Designing a helical minibinder against a DUF1934 protein

The target is a DUF1934 domain-containing protein from Mycoplasmatota, possibly just one domain of it. The site consists mostly of beta strands, with hydrophobic side chains bordered by polar loops. The binder is a 73-residue minibinder with four helices. All structures and binding effects here are inferred by computation, not observed.

Target sequence: MKIKFKSISIQNGQENTVEFVAECEKEQSKFKDVFDTEAIEYNVYRFKDPQNHQPVRIEINPTHVNILNVNACLELRHKKMHSGSYINVEKNKFQIKTFTDTIKIIDNYCVIEYELFNFEGHSLGAFKIKIEQL

Starting binder, the first reference: QSEEEILKRNGESLEIEKAVKQVFKEIRESGGKLSYEEAIELFEKHMGSKALKTFEAQIILIAIQLLLEKLRQ

This is the structural model for those sequences.
């Protein structure tokens, strides 16, 4: 199937927008967190950015979002300051925190609003992602 | 399909890796004295304006801020 992916970032007062259409593989998978008694279900979106062919994986349910690419593993948890994320660029691995304000799942689209923080609690930037099924 | 076209396709990923490596090297050589704005200008210089239109670039910009913070400690 095809999706429209949009990511708006605001970092140091500067706004950047990424928007593209890509072929996407969508599947359902179950994962169990360390503290879960049962595996929980995710919708999994796998696609490539058409500009650089970089794979992106997004796992989403009403309370959990995981975003993975070559440079990052972002663990987003609804209304929770969460510390499971990292960014890995040029052999520098940075542990980071996240706060996710919005996870919205509607029939043909998802919206995720989140902010990244260093471990001292300073904001690194805010993001809004929309995935629209076409 | 020419050998140049094949090398160009493979080189696009390597070119991004080389550009990011060079940006991080210049930031380290500055001892973290570059402003965030100067580091972004450096990133734009090596990557070109189209490269800034990827999700990968949004993440790399966060990493640049983290590197500057680390070097200033």
């Amino acid at each position: 199937m095809k999706i429209k992916f949009k990511s708006i970032s605001i970092q140091n007062g500067q706004e950047n927008t990424v928007e593209f259409v890509a072929e996407c593989e969508k599947e359902q998978s179950k994962f169990k967190d360390v503290f879960d008694t049962e595996a929980i279900e995710y919708n999994v979106y796998r696609f490539k950015d058409p500009q650089n062919h970089q794979p992106v994986r997004i796992e989403i349910n009403p309370t959990h979002v995981n975003i993975l690419n070559v440079n990052a593993c972002l663990e987003l948890r609804h209304k929770k300051m969460h510390s499971g994320s990292y960014i890995n660029v040029e052999k520098n691995k940075f542990q980071i925190k996240t706060f996710t304000d919005t996870i919205k799942i509607i029939d043909n689209y998802c919206v995720i609003e989140y902010e990244l923080f260093n471990f001292e609690g300073h904001s690194l930037g805010a993001f809004k992602i929309k995935i629209e099924q076409l | 399909q020419s050998e140049e076209e094949i090398l160009k396709r493979n080189g696009e990923s390597l070119e991004i890796e080389k550009a990011v490596k060079q940006v991080f090297k210049e930031i380290r050589e500055s001892g973290g004295k570059l402003s965030y704005e100067e580091a972004i200008e450096l990133f734009e210089k090596h990557m070109g304006s189209k490269a800034l239109k990827t999700f990968e670039a949004q993440i790399i910009l966060i990493a640049i801020q983290l590197l500057l913070e680390k070097l200033r400690q």

The first variant is Y36R/L61M/I62F/L67D. Binder Y36 and the L61 backbone hydrogen-bond to target Q11, I62 sits among target I87, L116, L124 and F127, and L67 grazes target F94. The combination is predicted to be very harmful. R36 loses Q11, F62 loses I87, and D67 puts a charge against F94. Crowding or a poorly solvated carboxylate could be responsible.

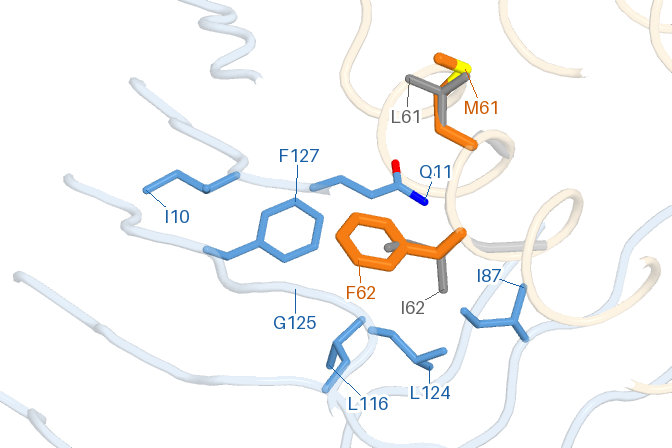
I62F and L61M near target Q11, I87 and F127, with old side chains gray, new ones orange and target residues blue. The close-ups each come from a single predicted structure, whose polar contacts are dashed; some don't hold up in repeat predictions, and the text doesn't count them.

In F24N/T54M/F55T/L66I, the original F24 rests on target V89 and E90, T54 on D49, Q51 and N52, F55 on F5 and I67, and L66 on F94, I96 and L124. This variant is far less likely to bind, by the model, which finds no reliable placement for it. Losing two aromatic rings plausibly removes too much hydrophobic contact.

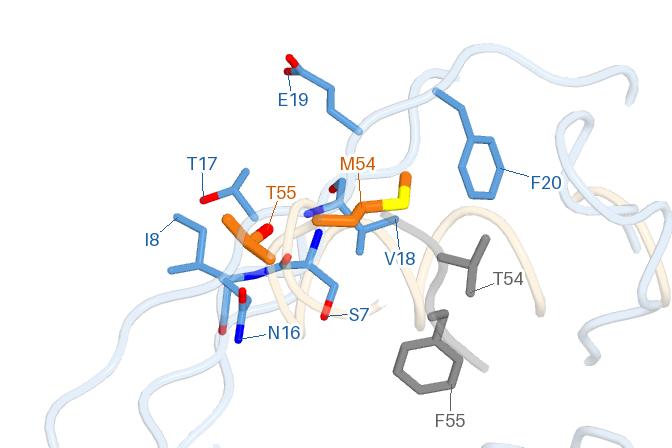
F55T and T54M, overlaid on the earlier design's pose, near target S7, V18 and F20.

Next comes E12M/Y36F/G48S/A51E. Of these binder residues only Y36, against target Q11 and N12, makes steady contact. The set is predicted to be helpful and becomes the reference. M12 reaches target N71 and E90, E51 hydrogen-bonds to target N52, and S48 stays clear. F36 keeps the packing without the hydroxyl's bond. The new loop contacts may explain the gain, though no substitution is isolated.

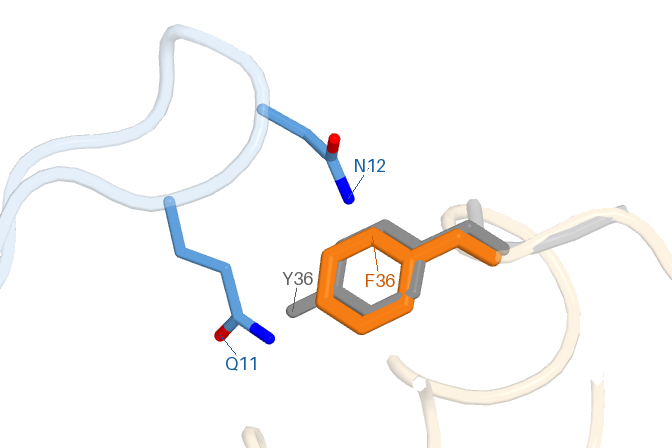
Y36F beside target Q11 and N12.

E69Y/K70P alters the end of helix 4, where E69 hydrogen-bonds to target N118 and K70 brushes N92 and F94. Binding becomes much less likely, by the model. Y69 trades the bond for packing on target H122, and P70 makes no steady contact. Proline, lacking an amide hydrogen, probably also disturbs the helix.

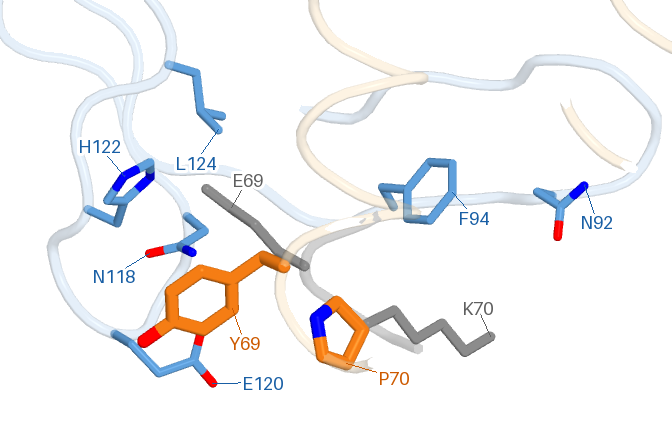
E69Y and K70P near target F94, N118 and H122.

E3L/M12S/F24L/K53I replaces E3's salt bridge to target R57, M12's packing on N71 and E90, and F24's ring against V89 and E90; K53 bonds to target Q51 through its backbone. The predicted effect is strongly harmful. L3 cannot pair with the arginine, and S12 turns to target Q54, while L24 and I53 keep their predecessors' partners. The lost charge pair and reduced bulk are reasonable suspects.

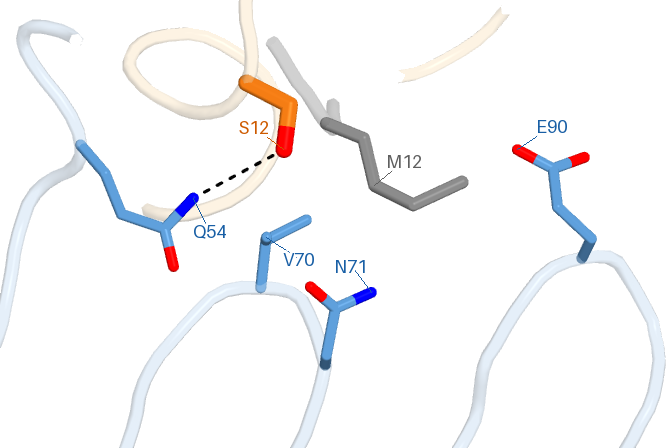
M12S near target Q54, N71 and E90.

In K8Q/L67M, the outgoing K8 only skims target V70, Y86 and N88, while L67 now lies on target F94. By the model, this variant is more likely to bind, and it takes over as the reference. Q8 packs on V70 and hydrogen-bonds to Y86, binder N10 gains target Q54 and V70, and M67 stays on F94. A better-seated helix 1 is the likely explanation, although M67 may contribute.

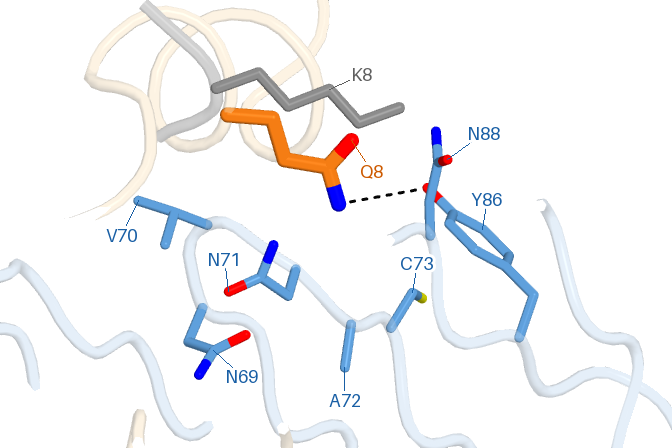
K8Q near target V70, Y86 and N88.

E37S/T54S pairs a binder position without steady contact, E37, with T54, which touches target D49 and N52. The pair is predicted to be harmless but no improvement, so the reference stands. S54 shifts to target Q51, suggesting that this polar edge does not need threonine's methyl group.

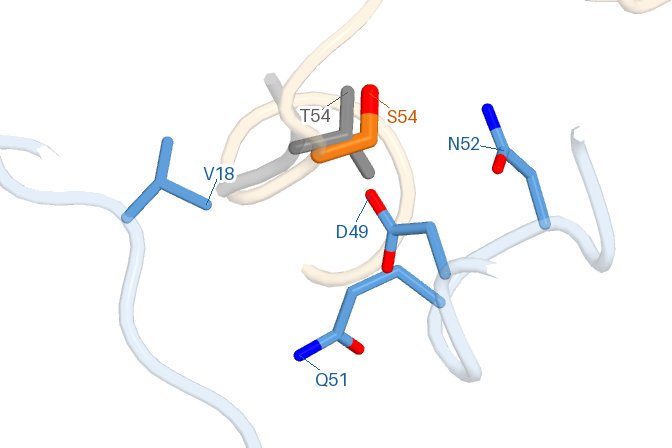
T54S near target D49, Q51 and N52.

E37S returns in E37S/K53Q, alongside the lysine whose backbone bonds to target Q51. The variant is about as likely to bind as the reference, by the model, and is not kept. Q53 only skirts target V18, D49 and Q51, so that bond seems dispensable.

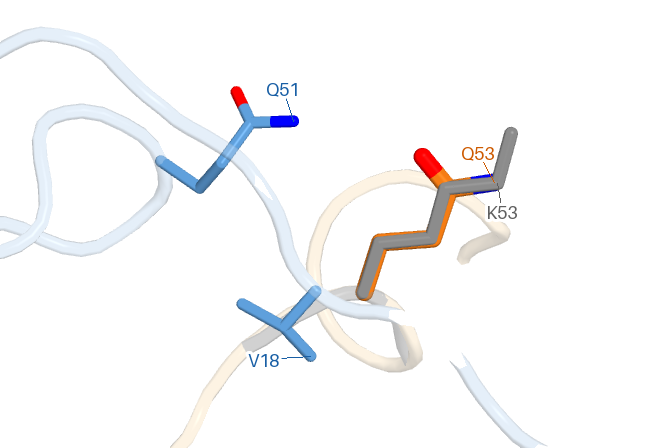
K53Q near target V18 and Q51.

Q22I/G31K changes two binder residues that have no steady target partner. These substitutions are predicted to be harmless, and the reference is unchanged. Neither new side chain engages the target, which probably explains the indifference.

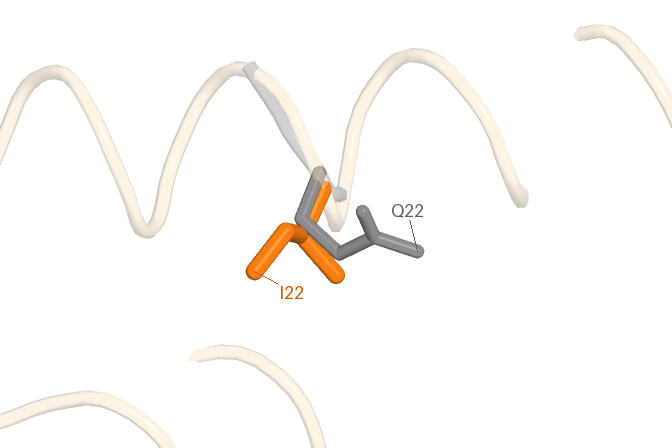
Q22I, with no target residue close enough to draw.

F55M/E56D sits at the start of helix 4. F55 contacts target F5 and I67, while E56 bonds to target N52 and lies against Q54 and V70. The prediction is that this is very harmful. M55 exchanges target I67 for V56, the shorter D56 loses V70, and binder Q8 and N10 lose hydrogen bonds. Methionine may fill this hydrophobic patch less well than a flat ring, though D56 could share the blame.

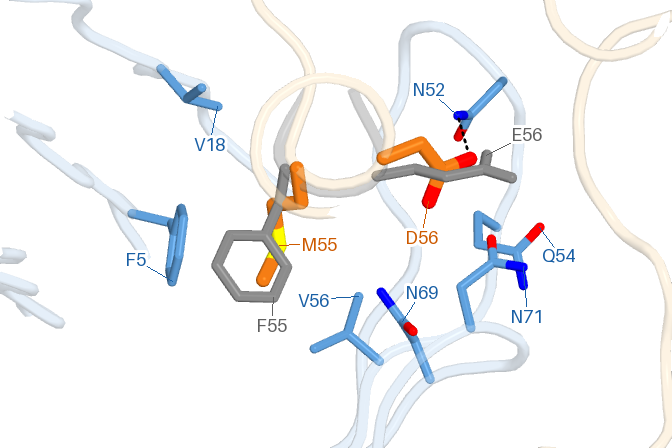
F55M and E56D near target F5, N52, Q54 and V56.

E3D/S13E/E51K/L66R involves E3 on target R57, S13 on Q54, E51 on N52, and L66 among F94, I96 and L124. The result is far less likely to bind, by the model. D3 keeps the salt bridge but approaches target E59, E13 moves to N52, and K51 loses its bond there. R66 gives up I96 and brings charge into a hydrophobic cluster, probably at considerable cost.

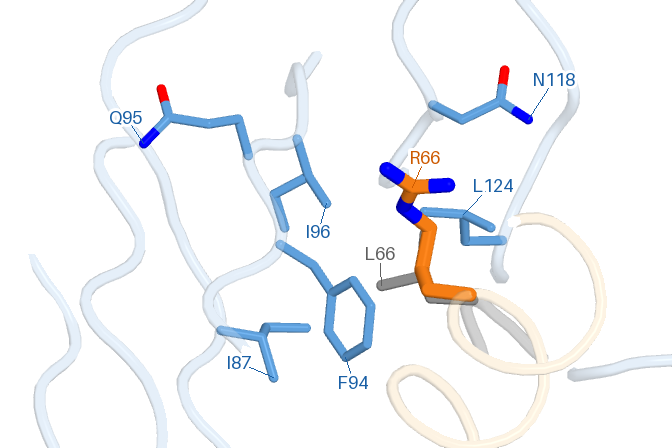
L66R near target F94, I96, N118 and L124.

Q8R/E51A/L52A/E56D changes Q8, bonded to target Y86, and E51 and E56, both bonded to target N52; L52 has no steady partner. It is predicted to be harmful, though less severely. None of the replacements holds the target firmly, and binder E3 loses its salt bridge. The polar contacts seem to help secure helix 1 and the loop before helix 4.

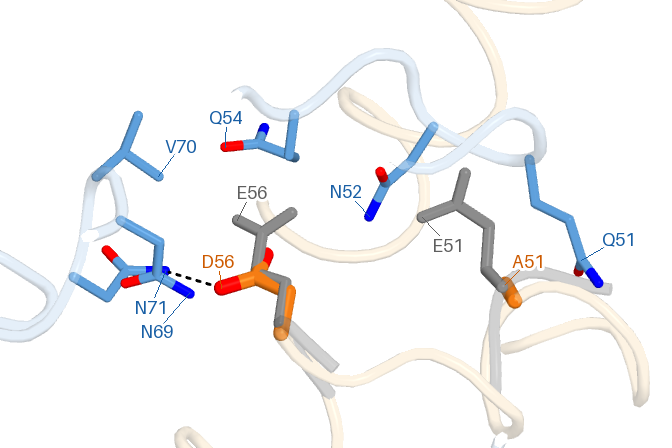
E56D and E51A near target Q51, N52, Q54 and V70.

In S13A/F24E/I59V/E69K, the starting contacts are S13 with target Q54, F24 with V89 and E90, I59 with I87, and E69 with N118. The model makes binding much less likely. A13 and K69 barely reach the target, V59 moves to target N71, and E24 bonds to target N92. That bond seems poor compensation for the hydrophobic packing surrendered.

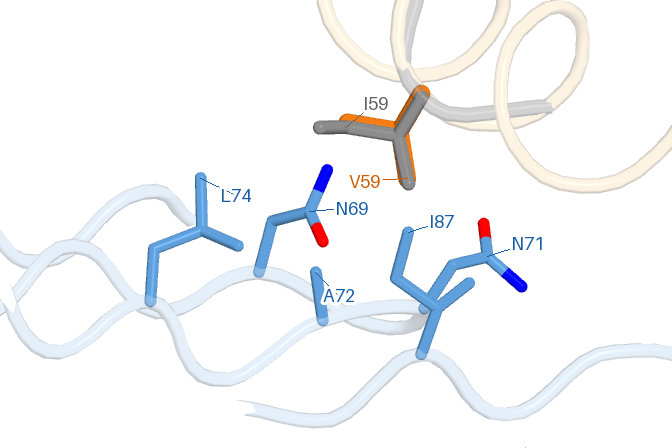
I59V near target N71, A72 and I87.

K21E/F24I/K50D/Q65G changes K21 beside target E90, F24 on V89 and E90, K50 bonded to the Q51 backbone, and Q65 bonded to Q11 and N12. Together they are predicted to be strongly harmful. E21 faces a like charge, I24 misses V89, and D50 and G65 lose the hydrogen bonds. Glycine may also weaken helix 4, so several causes are plausible.

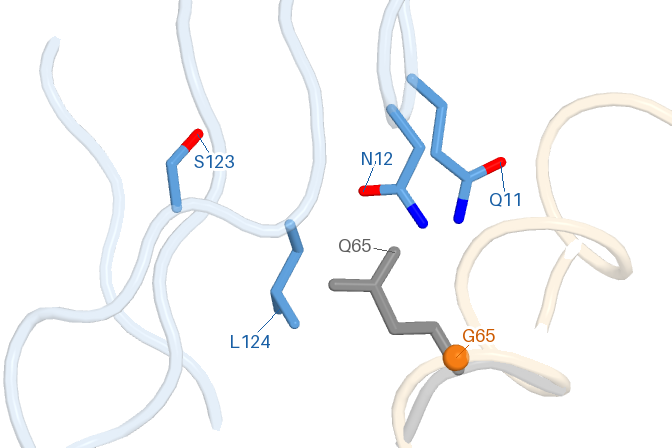
Q65G near target Q11, N12 and L124.

With F24W/I62T/A63V/Q73F, F24 and A63 begin on target V89, I62 in its hydrophobic cluster, and Q73 just within reach of target E120. Here binding is far less likely, by the model. W24 and F73 find no steady contact, and T62 bonds to target Q11 but abandons L116 and F127. V63 adds target I87 and F94, apparently without offsetting those losses.

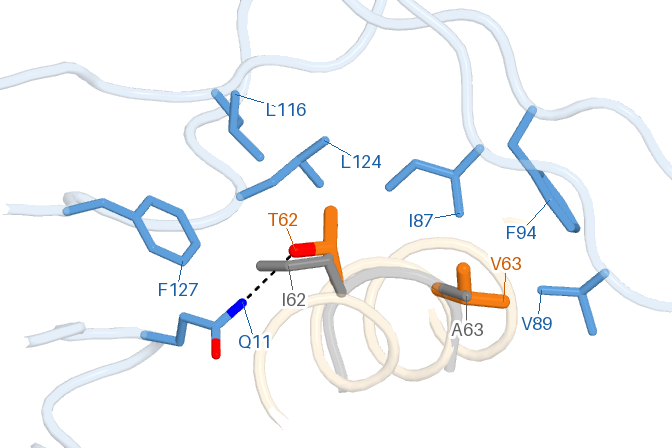
I62T and A63V near target Q11, I87, V89, L116 and F127.

L7E/F55M/I60L/Q65E changes L7, against target P55, L68, N69 and V70; F55, on F5 and I67; I60, on V89; and Q65, bonded to Q11 and N12. The set is predicted to be very harmful. L60 keeps V89, but E7 disengages, M55 again misses I67, and E65 loses its bonds. Binder E3 and E4 also lose polar contacts, suggesting that L7 helps anchor helix 1.

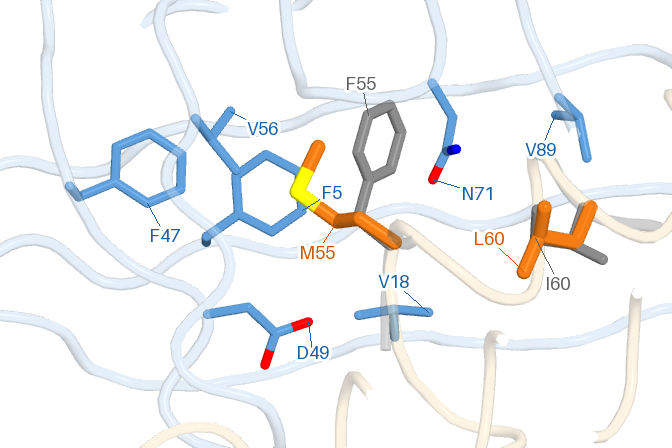
F55M and I60L near target F5, V56 and V89.

The best design carries K8Q/E12M/Y36F/G48S/A51E/L67M. It is much more likely to bind than the starting design, by the model, and its interface is predicted with confidence.

Final binder: QSEEEILQRNGMSLEIEKAVKQVFKEIRESGGKLSFEEAIELFEKHMSSKELKTFEAQIILIAIQLMLEKLRQ

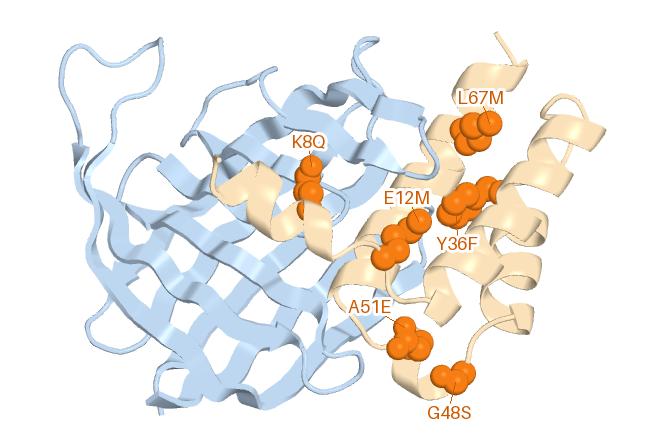
The final complex, with the target pale blue, the binder pale orange and side chains that differ from the start as orange spheres.

The predictions favor a hydrophobic helix 4 against this target's strands: binder F55 on target F5 and I67, I59 on I87, I62 among I87, L116, L124 and F127, and L66 and M67 around F94. Binder F24 covers target V89, and L7 lies against target L68 and V70. Fit seems to matter as well as greasiness, since every variant replacing F24, F55 or I62 is predicted to be much worse, even with another hydrophobic residue, though always alongside other substitutions.

Around this core, the predictions favor polar side chains long enough to reach their partners: binder E3 to target R57, Q8 to Y86, E51 and E56 to N52, Q65 to Q11 and N12, and E69 to N118. Binder Q58, never varied, bonds to target S7 and S9, and M12 adds packing at the rim. Binder positions 22, 31, 37, 53 and 54 tolerate some change. The predictions argue against charges in the hydrophobic patches, an acid at binder position 21 facing target E90, and proline or glycine within helix 4.